# Editing an antibody Fv against 7,8-dihydroneopterin aldolase

The target is 7,8-dihydroneopterin aldolase from Kordiimonadaceae: MADDDLNRATIVPLPARPGLRRVFVRNYTAQARIGVWDHEKQAPQPVRISVDLSVLENGPHHGDELDGVVCYQDVVDTIDFILAGGHIQLVETLAERIAEQTLCDRRVVSVRVMVEKTTAVDGADSVGVEIERHRRA

The starting Fv, numbered sequentially along each chain: VH: EVQLQQSGAELVRAGSSVKMSCKASGYTITPMSDNWVKQRPGQGLEWIGYISDFDLDTKYNEKFKGKTTLTVDKSSSTAYMQLRSLTSEDSAVYFCARFTPTKTSRFRAYWGQGTTLTVSS VL: DISMTQGTSSLSARLGDRVTISCRASQDIDNELNWYQQKPDGTVSLLIYYASNLYSGVPSRFSGSGSGTDYSLTISTLEQEDIATYFCQQIDDVPWTFGGGTKLEIK

Predicted complex (target, then binder):
Amino acid sequence: MADDDLNRATIVPLPARPGLRRVFVRNYTAQARIGVWDHEKQAPQPVRISVDLSVLENGPHHGDELDGVVCYQDVVDTIDFILAGGHIQLVETLAERIAEQTLCDRRVVSVRVMVEKTTAVDGADSVGVEIERHRRA
Amino acid sequence: EVQLQQSGAELVRAGSSVKMSCKASGYTITPMSDNWVKQRPGQGLEWIGYISDFDLDTKYNEKFKGKTTLTVDKSSSTAYMQLRSLTSEDSAVYFCARFTPTKTSRFRAYWGQGTTLTVSS
Amino acid sequence: DISMTQGTSSLSARLGDRVTISCRASQDIDNELNWYQQKPDGTVSLLIYYASNLYSGVPSRFSGSGSGTDYSLTISTLEQEDIATYFCQQIDDVPWTFGGGTKLEIK
């Protein structure tokens, strides 16, 4: 039993965890072609979408420049792109598409997406779903 | 920043087919289209078409419909263009380019280095 | 198809000159126009998007202007590294057509 056993079993400090940044869009209002009912297929309806990303902070500070960071405008542009596509039947499907697309960026560790219909149920402020998805830890 | 790496130069016989690739270093939050552009020697740029890496929607320049097939393997971040029924008119440099969606607040474009195709008789 | 016409296929200028390259669309493209630089080695990169927005990392001597059918790329003070071919491209409607290119040379 040599010093090599102590060295081989060396207590290695845990690597420093990379910092996380929250990037979010809350209560983004848009018109969506969404829903399973015939009247929903005839015209768009208002939806309210919230997206919260947990994003890895990589490397030194980038200064005051947009290109080095994940920004909330990219999230809004992504939502608009998905909504500009064909009719989506379920709010769950819309939420999943948003989540899956944001996780394509390897800097995104997790995402929470809430999709609300704001006019679908009289007496309710909104109805909808919220999902949370994580990159493998 | 996204980097695109295209497959190497190709020398093929007329009448055959070729499939070239364009590998991205990764995807971003914003969905992108994988665009293909032809440049004959000493000539300008000609847009061939795109395929969306989001929903695989395709748009082709009518001039290239029937000549080309665009595909994407999302698991490998790789776009492909197949050219069929090759003639000498297909000899060119082919670029891939990834564009963010049009008619949005910002536009970003990333270009590959090009793949030279030579079609021999 | 929307056709794109660049005013000249080649242009010679001296270092330090102000250079303007024109691009005309066959119909209104609502500022959906990009400018690209192709270096002599074949490398292509975006300079200007949506007619007038400077792409990140592009020197401030480059600018874009115009609207409707008529657009311009300007290099305020020509430098040696600006020897390249410049292409406009409309992205208003598919096919996303390019102009014929303008080759810029130092005289």
């Amino acid at each position: 039993m040599a010093d090599d056993d102590l060295n081989r079993a060396t207590i290695v400090p845990l690597p420093a965890r990379p910092g996380l940044r929250r990037v979010f869009v809350r209560n983004y209002t848009a018109q969506a072609r969404i829903g399973v009912w015939d009247h929903e297929k005839q015209a768009p309806q208002p939806v309210r979408i919230s997206v919260d990303l947990s994003v890895l902070e990589n490397g030194p500070h980038h200064g005051d420049e947009l290109d080095g960071v994940v920004c909330y405008q990219d999230v809004v542009d992504t939502i608009d792109f998905i909504l500009a596509g064909g009719h989506i039947q379920l709010v769950e499907t819309l939420a999943e598409r948003i989540a899956e697309q944001t996780l394509c960026d390897r800097r995104v560790v997790s995402v929470r997406v809430m999709v609300e219909k704001t006019t679908a149920v009289d007496g309710a402020d909104s109805v909808g779903v919220e999902i949370e998805r994580h990159r493998r830890a | 920043e996204v980097q695109l790496q295209q497959s190497g130069a190709e020398l093929v016989r007329a009448g055959s087919s070729v499939k070239m690739s364009c590998k991205a270093s990764g995807y971003t939050i914003t969905p992108m289209s994988d665009n293909w552009v032809k440049q004959r020697p000493g000539q300008g740029l000609e847009w061939i078409g795109y395929i969306s890496d989001f929903d695989l929607d395709t748009k082709y320049n009518e001039k290239f419909k029937g000549k080309t097939t665009l595909t994407v393997d999302k698991s490998s971040s790789t776009a492909y263009m197949q050219l069929r029924s090759l003639t000498s008119e297909d000899s060119a440099v082919y670029f891939c380019a990834r564009f963010t969606p049009t008619k949005t607040s910002r536009f970003r474009a990333y270009w590959g280095q090009g793949t030279t195709l030579t079609v021999s008789s | 198809d929307i056709s794109m016409t660049q005013g000249t296929s080649s242009l010679s200028a001296r270092l330090g000159d102000r250079v303007t390259i024109s691009c005309r669309a066959s119909q209104d493209i609502d500022n959906e126009l990009n400018w690209y630089q192709q270096k002599p080695d074949g490398t292509v990169s975006l300079l200007i998007y949506y007619a007038s927005n400077l792409y990140s990392g592009v020197p401030s001597r480059f600018s874009g202007s115009g609207s409707g059918t008529d657009y311009s790329l300007t290099i305020s003070t020509l430098e040696q590294e600006d020897i390249a071919t410049y292409f406009c491209q409309q992205i208003d409607d598919v096919p996303w057509t390019f102009g014929g290119g303008t080759k810029l040379e130092i005289k």

Nothing here is measured in a lab: every structure and every outcome is a computational prediction.

## Heavy-chain P31H + S105L

Q: What happens with histidine replacing proline in CDR-H1 and leucine replacing serine in CDR-H3?

A: P31H + S105L is predicted to be very harmful, so the starting design remains the baseline. Heavy-chain Pro31 rests against the target's Thr78, Phe81 and Gln101, while heavy-chain Ser105 hydrogen-bonds to target Gln73 and Asp77. The mutant cannot be placed reliably on the target, so its contacts are unknown and neither edit can be blamed alone.

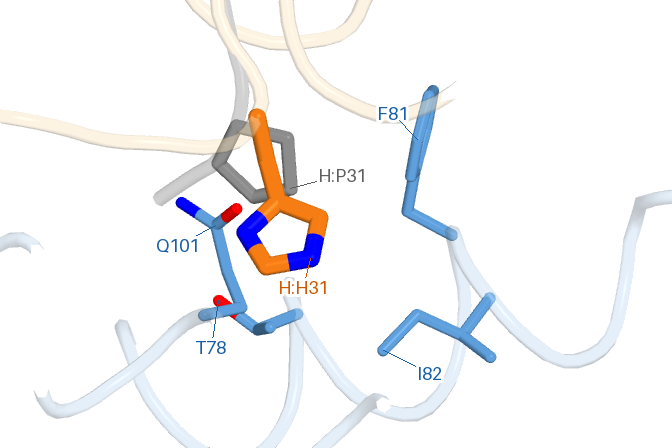
Heavy-chain P31H laid onto the earlier pose, with the old side chain gray, the new one orange, and target Thr78, Phe81, Ile82 and Gln101 blue. These views use one predicted model apiece and draw its polar contacts as dashes; some don't hold up in repeat predictions, and the text doesn't count them.

## Heavy-chain T30I

Q: How does isoleucine compare with threonine at this CDR-H1 position?

A: The calculation favors T30I, which becomes the baseline. Threonine only grazes the target's Asp74, Thr78 and Gln101, whereas isoleucine packs against Asp74. The larger nonpolar side chain probably fills the space better, enough to offset the loss of a salt bridge between heavy-chain Arg106 and target Asp74.

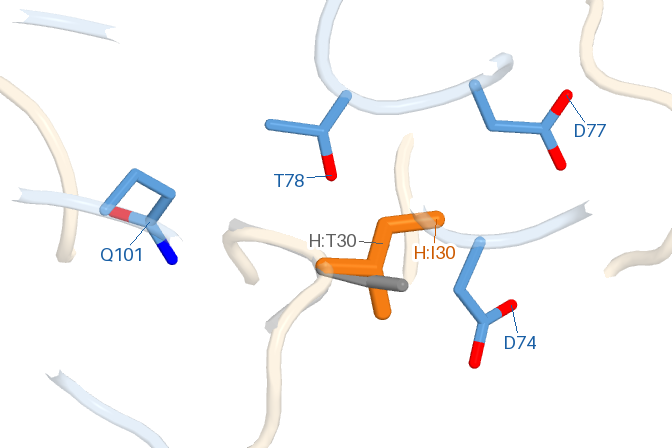
Heavy-chain T30I beside target Asp74, Asp77, Thr78 and Gln101.

## Light-chain S56T

Q: Does an extra methyl group in CDR-L2 matter?

A: S56T is predicted to be harmless but brings no gain, and the baseline stands. Serine brushes the target's Asp67, and threonine sits more fully against it. That added contact appears to count for little.

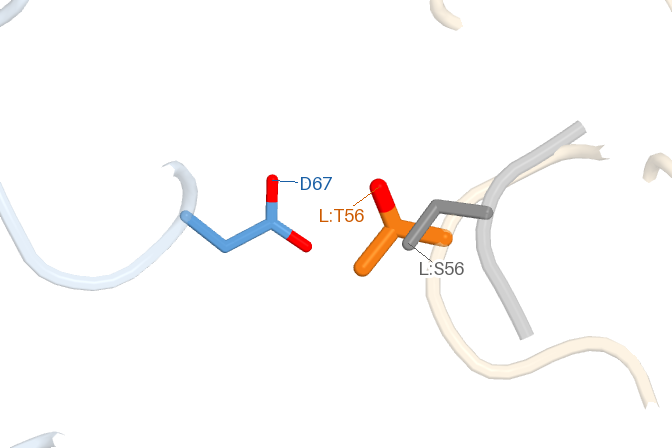
Light-chain S56T next to target Asp67.

## Heavy-chain Y27E + R108D

Q: What comes of placing acidic residues in both CDR-H1 and CDR-H3?

A: Y27E + R108D is far inferior by the score and is dropped. Heavy-chain Tyr27 leans on target Cys104. Its glutamate replacement instead contacts target Arg106 and Arg107, forming a salt bridge with Arg106 and a hydrogen bond to its backbone, but lies near the like charge of target Asp105.

Heavy-chain Arg108 forms a salt bridge with target Asp74, while aspartate there finds no lasting partner. Heavy-chain Thr104 and Ser105 also lose contacts at target Asp77 and Gln73. Reversing a charge beside an acidic surface is a plausible cause, though the edits are not tested separately.

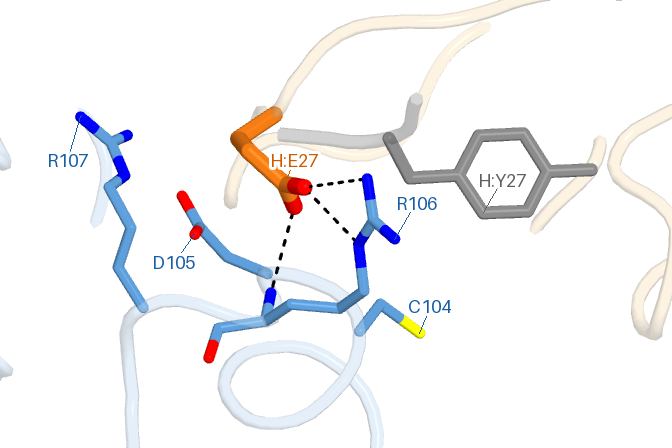
Heavy-chain Y27E, with the old binder laid onto the new pose, near target Cys104, Asp105, Arg106 and Arg107.

## Heavy-chain S105R + light-chain D30S

Q: What about arginine in CDR-H3 together with serine in CDR-L1?

A: S105R + D30S comes out level with the baseline and is not kept. Heavy-chain Arg105 still touches target Gln73 but lacks serine's hydrogen bond to target Asp77, and no salt bridge replaces it. Light-chain position 30 has no stable contact with the target in either form.

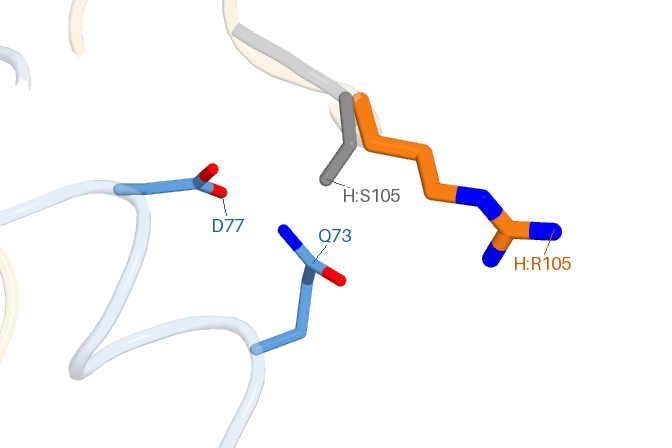
Heavy-chain S105R with target Gln73 and Asp77.

## Heavy-chain P101A

Q: How does the design respond when a CDR-H3 proline becomes alanine?

A: P101A is disfavored by the calculation, so proline stays. Both residues contact target Phe81. Elsewhere, heavy-chain Ile30 picks up target Asp77 and heavy-chain Thr102 picks up Phe81, while heavy-chain Ile29 loses target Val70. These shifts do not clearly explain the result; proline's rigid ring may help hold the loop's shape.

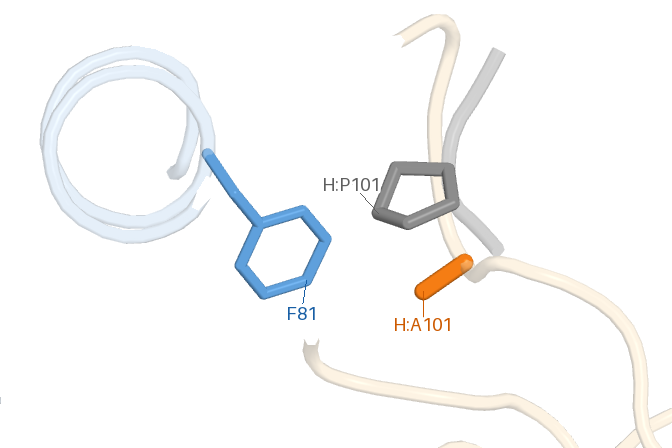
Heavy-chain P101A against target Phe81.

## Heavy-chain T28G

Q: What is the effect of removing this CDR-H1 side chain?

A: T28G is predicted to be neutral, leaving the baseline unchanged. Threonine and glycine both merely skim the target's Gln101, Cys104 and Asp105, suggesting that the side chain contributes little. Heavy-chain Glu1 moves near the like-charged target Asp67, and heavy-chain Arg106 leaves target Leu66, with no evident net cost.

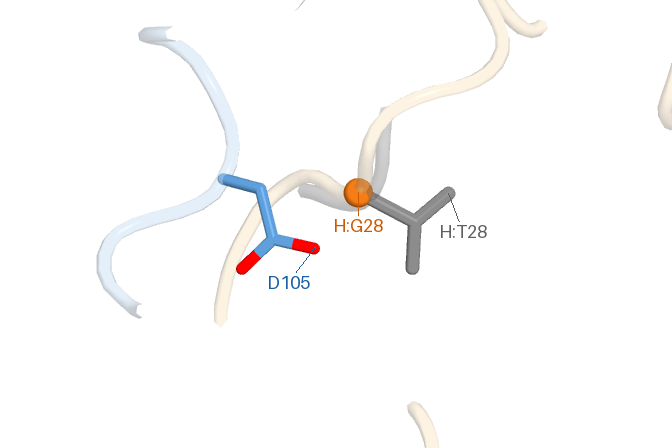
Heavy-chain T28G near target Asp105.

## Heavy-chain T28Y

Q: And what does a large aromatic residue do at the same position?

A: By the score, T28Y is inferior, and it is set aside. Tyrosine turns threonine's glancing contact into a backbone-to-backbone hydrogen bond with target Asp105, but its neighbors shift. Heavy-chain Tyr27 moves from target Cys104 to Asp105 and Arg107. Heavy-chain Ile29 loses its contact with target Val75 and its backbone hydrogen bond to target Thr78. The added bulk seems to unseat the loop.

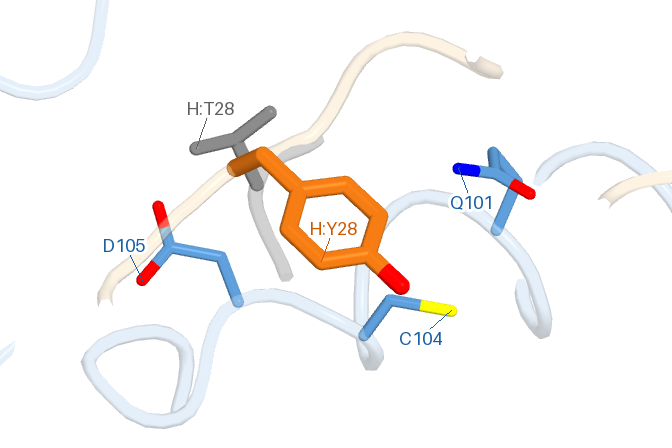
Heavy-chain T28Y alongside target Gln101, Cys104 and Asp105.

## Heavy-chain Y27I

Q: How does a branched aliphatic side chain fare in place of this CDR-H1 tyrosine?

A: Y27I is predicted to be harmful, and tyrosine is retained. Isoleucine still reaches target Cys104, yet heavy-chain Ile29 loses target Val70 and Val108, along with its backbone hydrogen bond to target Thr78. Tyrosine may therefore matter partly for how it positions the rest of the loop.

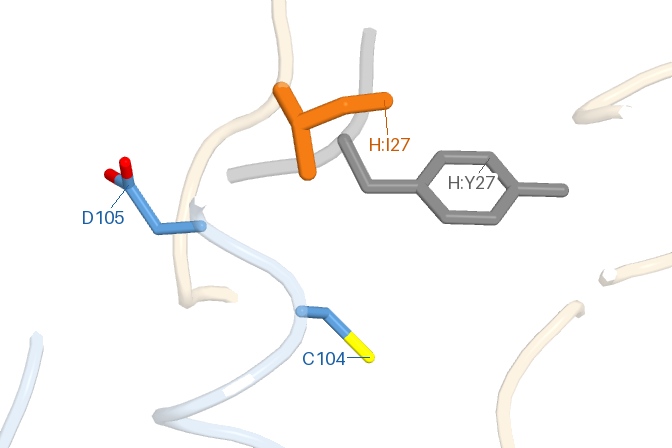
Heavy-chain Y27I with target Cys104 and Asp105.

## Heavy-chain D57S

Q: Does removing a negative charge from CDR-H2 change anything?

A: The calculation is indifferent to D57S, so the baseline holds. Neither residue makes a persistent contact with the target, which fits that outcome. Heavy-chain Arg106 again parts from target Leu66 without an apparent penalty.

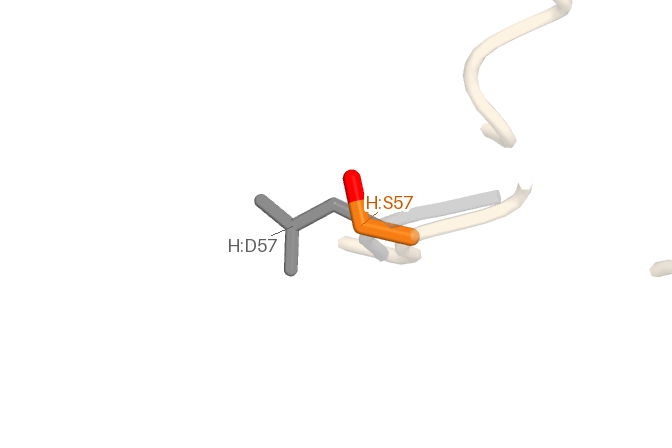
Heavy-chain D57S, with no target residue close enough to draw.

## Heavy-chain T28K + I30H

Q: What happens when lysine and histidine enter CDR-H1 together?

A: T28K + I30H is strongly disfavored by the calculation and is discarded. Heavy-chain Lys28, like threonine, makes only marginal contact, now with target Asp74 and Asp105. Heavy-chain His30 keeps isoleucine's contact with Asp74, adds target Asp77 and hydrogen-bonds through its backbone to target Gln101.

However, heavy-chain Tyr27 loses target Cys104, and heavy-chain Ile29 loses target Val108 and its backbone bond to target Thr78. Disturbing these neighbors probably outweighs the new contacts, though either edit could be responsible.

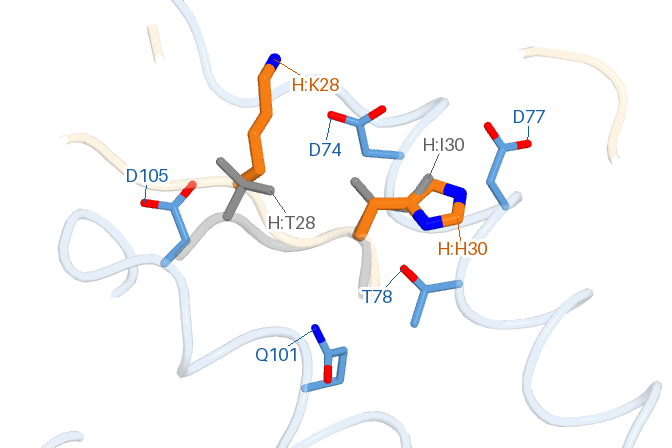
Heavy-chain T28K + I30H among target Asp74, Asp77, Thr78, Gln101 and Asp105.

## Heavy-chain P31S

Q: How does a small polar residue compare with the CDR-H1 proline?

A: P31S is predicted to be very harmful, so the baseline keeps proline. The ring lies against the target's Thr78, Phe81 and Gln101, while serine scarcely reaches the latter two. Heavy-chain Ile30 gains contact with target Asp77, and heavy-chain Ser105 gains a hydrogen bond to target Gln73, but these do not compensate. Proline likely supplies both nonpolar surface and a restrained backbone.

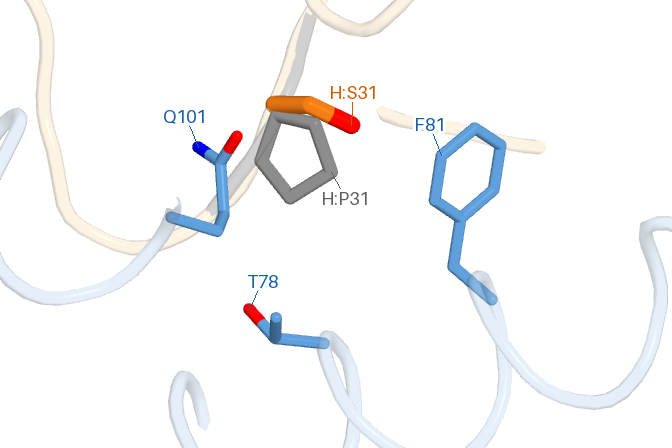
Heavy-chain P31S facing target Thr78, Phe81 and Gln101.

## Heavy-chain T104S + S105H

Q: What do serine and histidine do at these adjacent CDR-H3 positions?

A: T104S + S105H is superior by the score, and both edits join the baseline. Heavy-chain Ser104 contacts target Asp77 as threonine does. Heavy-chain His105 stays against target Gln73, and the hydrogen bond to Asp77 now comes from its backbone. Histidine's polar ring may suit this polar stretch of helix, but the contacts change too little to explain the gain, and neither edit can take sole credit.

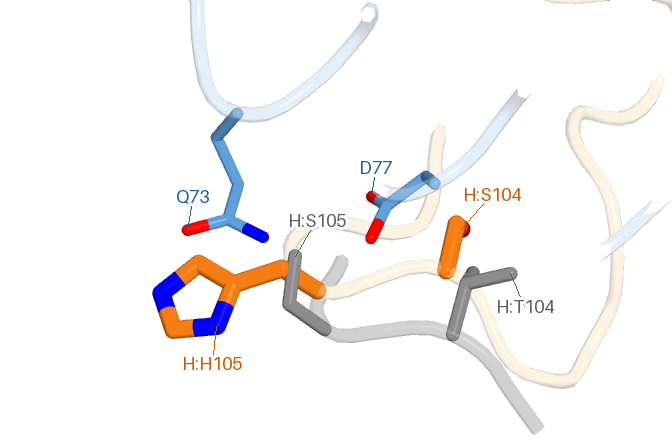
Heavy-chain T104S + S105H beside target Gln73 and Asp77.

## Heavy-chain I30T

Q: With CDR-H3 altered, what does returning position 30 to threonine do?

A: The calculation disfavors I30T, and isoleucine remains. In this baseline it packs against target Asp74 and Asp77, whereas threonine only brushes target Asp74, Thr78 and Gln101. Seeing the same preference in two backgrounds supports the idea that fuller packing helps here.

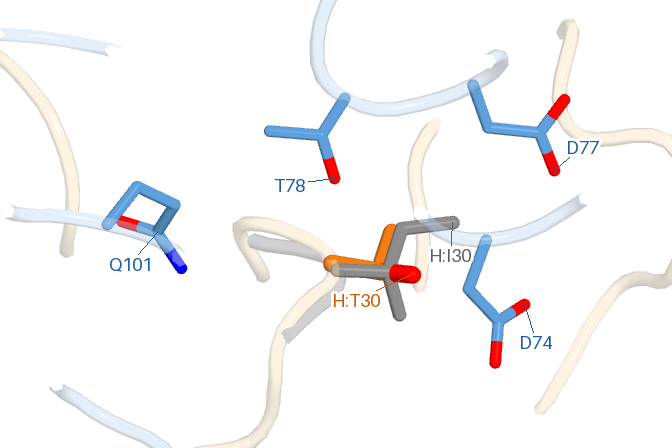
Heavy-chain I30T near target Asp74, Asp77, Thr78 and Gln101.

## Heavy-chain I29V

Q: What follows from shortening this CDR-H1 isoleucine by one carbon?

A: I29V is predicted to be helpful and is carried forward. Valine preserves the packing against target Asp74, Val75, Thr102 and Asp105, and its backbone still hydrogen-bonds to target Thr78, Gln101 and Asp105. It no longer reaches target Val70 or Val108, so the contacts alone do not explain the gain. The smaller side chain may simply fit this partly hydrophobic site with less strain.

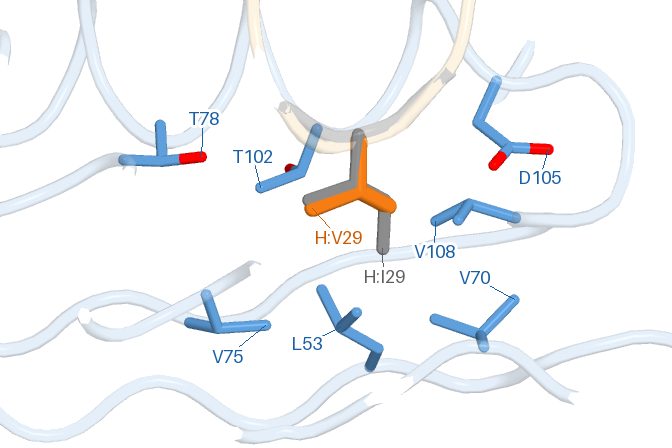
Heavy-chain I29V among target Leu53, Val70, Val75, Thr78, Thr102, Asp105 and Val108.

## Heavy-chain I29V + T30I + T104S + S105H

The best design carries these four edits. It is far superior to the start by the score, and its interface is predicted with confidence.

Its sequence: VH: EVQLQQSGAELVRAGSSVKMSCKASGYTVIPMSDNWVKQRPGQGLEWIGYISDFDLDTKYNEKFKGKTTLTVDKSSSTAYMQLRSLTSEDSAVYFCARFTPTKSHRFRAYWGQGTTLTVSS VL: DISMTQGTSSLSARLGDRVTISCRASQDIDNELNWYQQKPDGTVSLLIYYASNLYSGVPSRFSGSGSGTDYSLTISTLEQEDIATYFCQQIDDVPWTFGGGTKLEIK

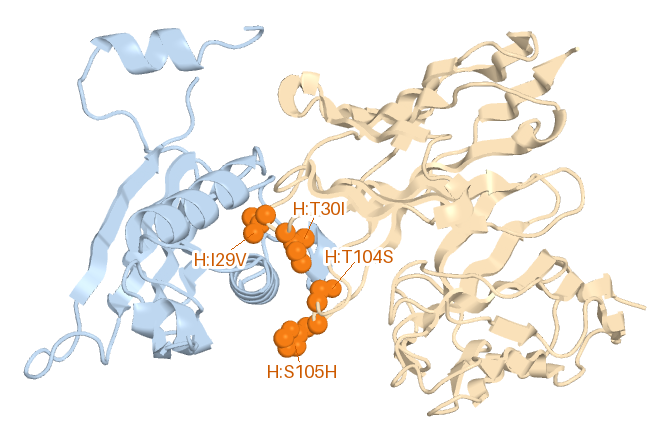
The final complex, with the target pale blue, the binder pale orange and the side chains that differ from the start as orange spheres.

## What this target wants from a binder

The predictions favor a heavy-chain interface built around CDR-H1, resting mostly on the target's helices. In that loop they prefer tyrosine at 27 against target Cys104, a compact hydrophobic valine at 29 by target Val75 and Thr102, isoleucine at 30 against target Asp74, and proline at 31 against target Thr78 and Phe81. Heavy-chain Pro101, preferred over alanine, also meets Phe81, as does the aromatic heavy-chain Phe54, which is never varied.

Along the target's acidic surface, the favored design presents polar and positive CDR-H3 residues. Heavy-chain Ser104 and His105, favored as a pair, cover target Gln73 and Asp77. Heavy-chain Arg108 forms a salt bridge with target Asp74, and heavy-chain Arg106 forms one with target Asp67.

The predictions argue against replacing either proline or putting a bulky residue at heavy-chain 28, where threonine and glycine both serve. They also disfavor making heavy-chain 27 and 108 acidic together. Several disfavored mutants lose the hydrogen bond from the backbone of heavy-chain 29 to target Thr78, some while gaining contacts elsewhere, so keeping CDR-H1 seated appears to matter more than adding contacts around it.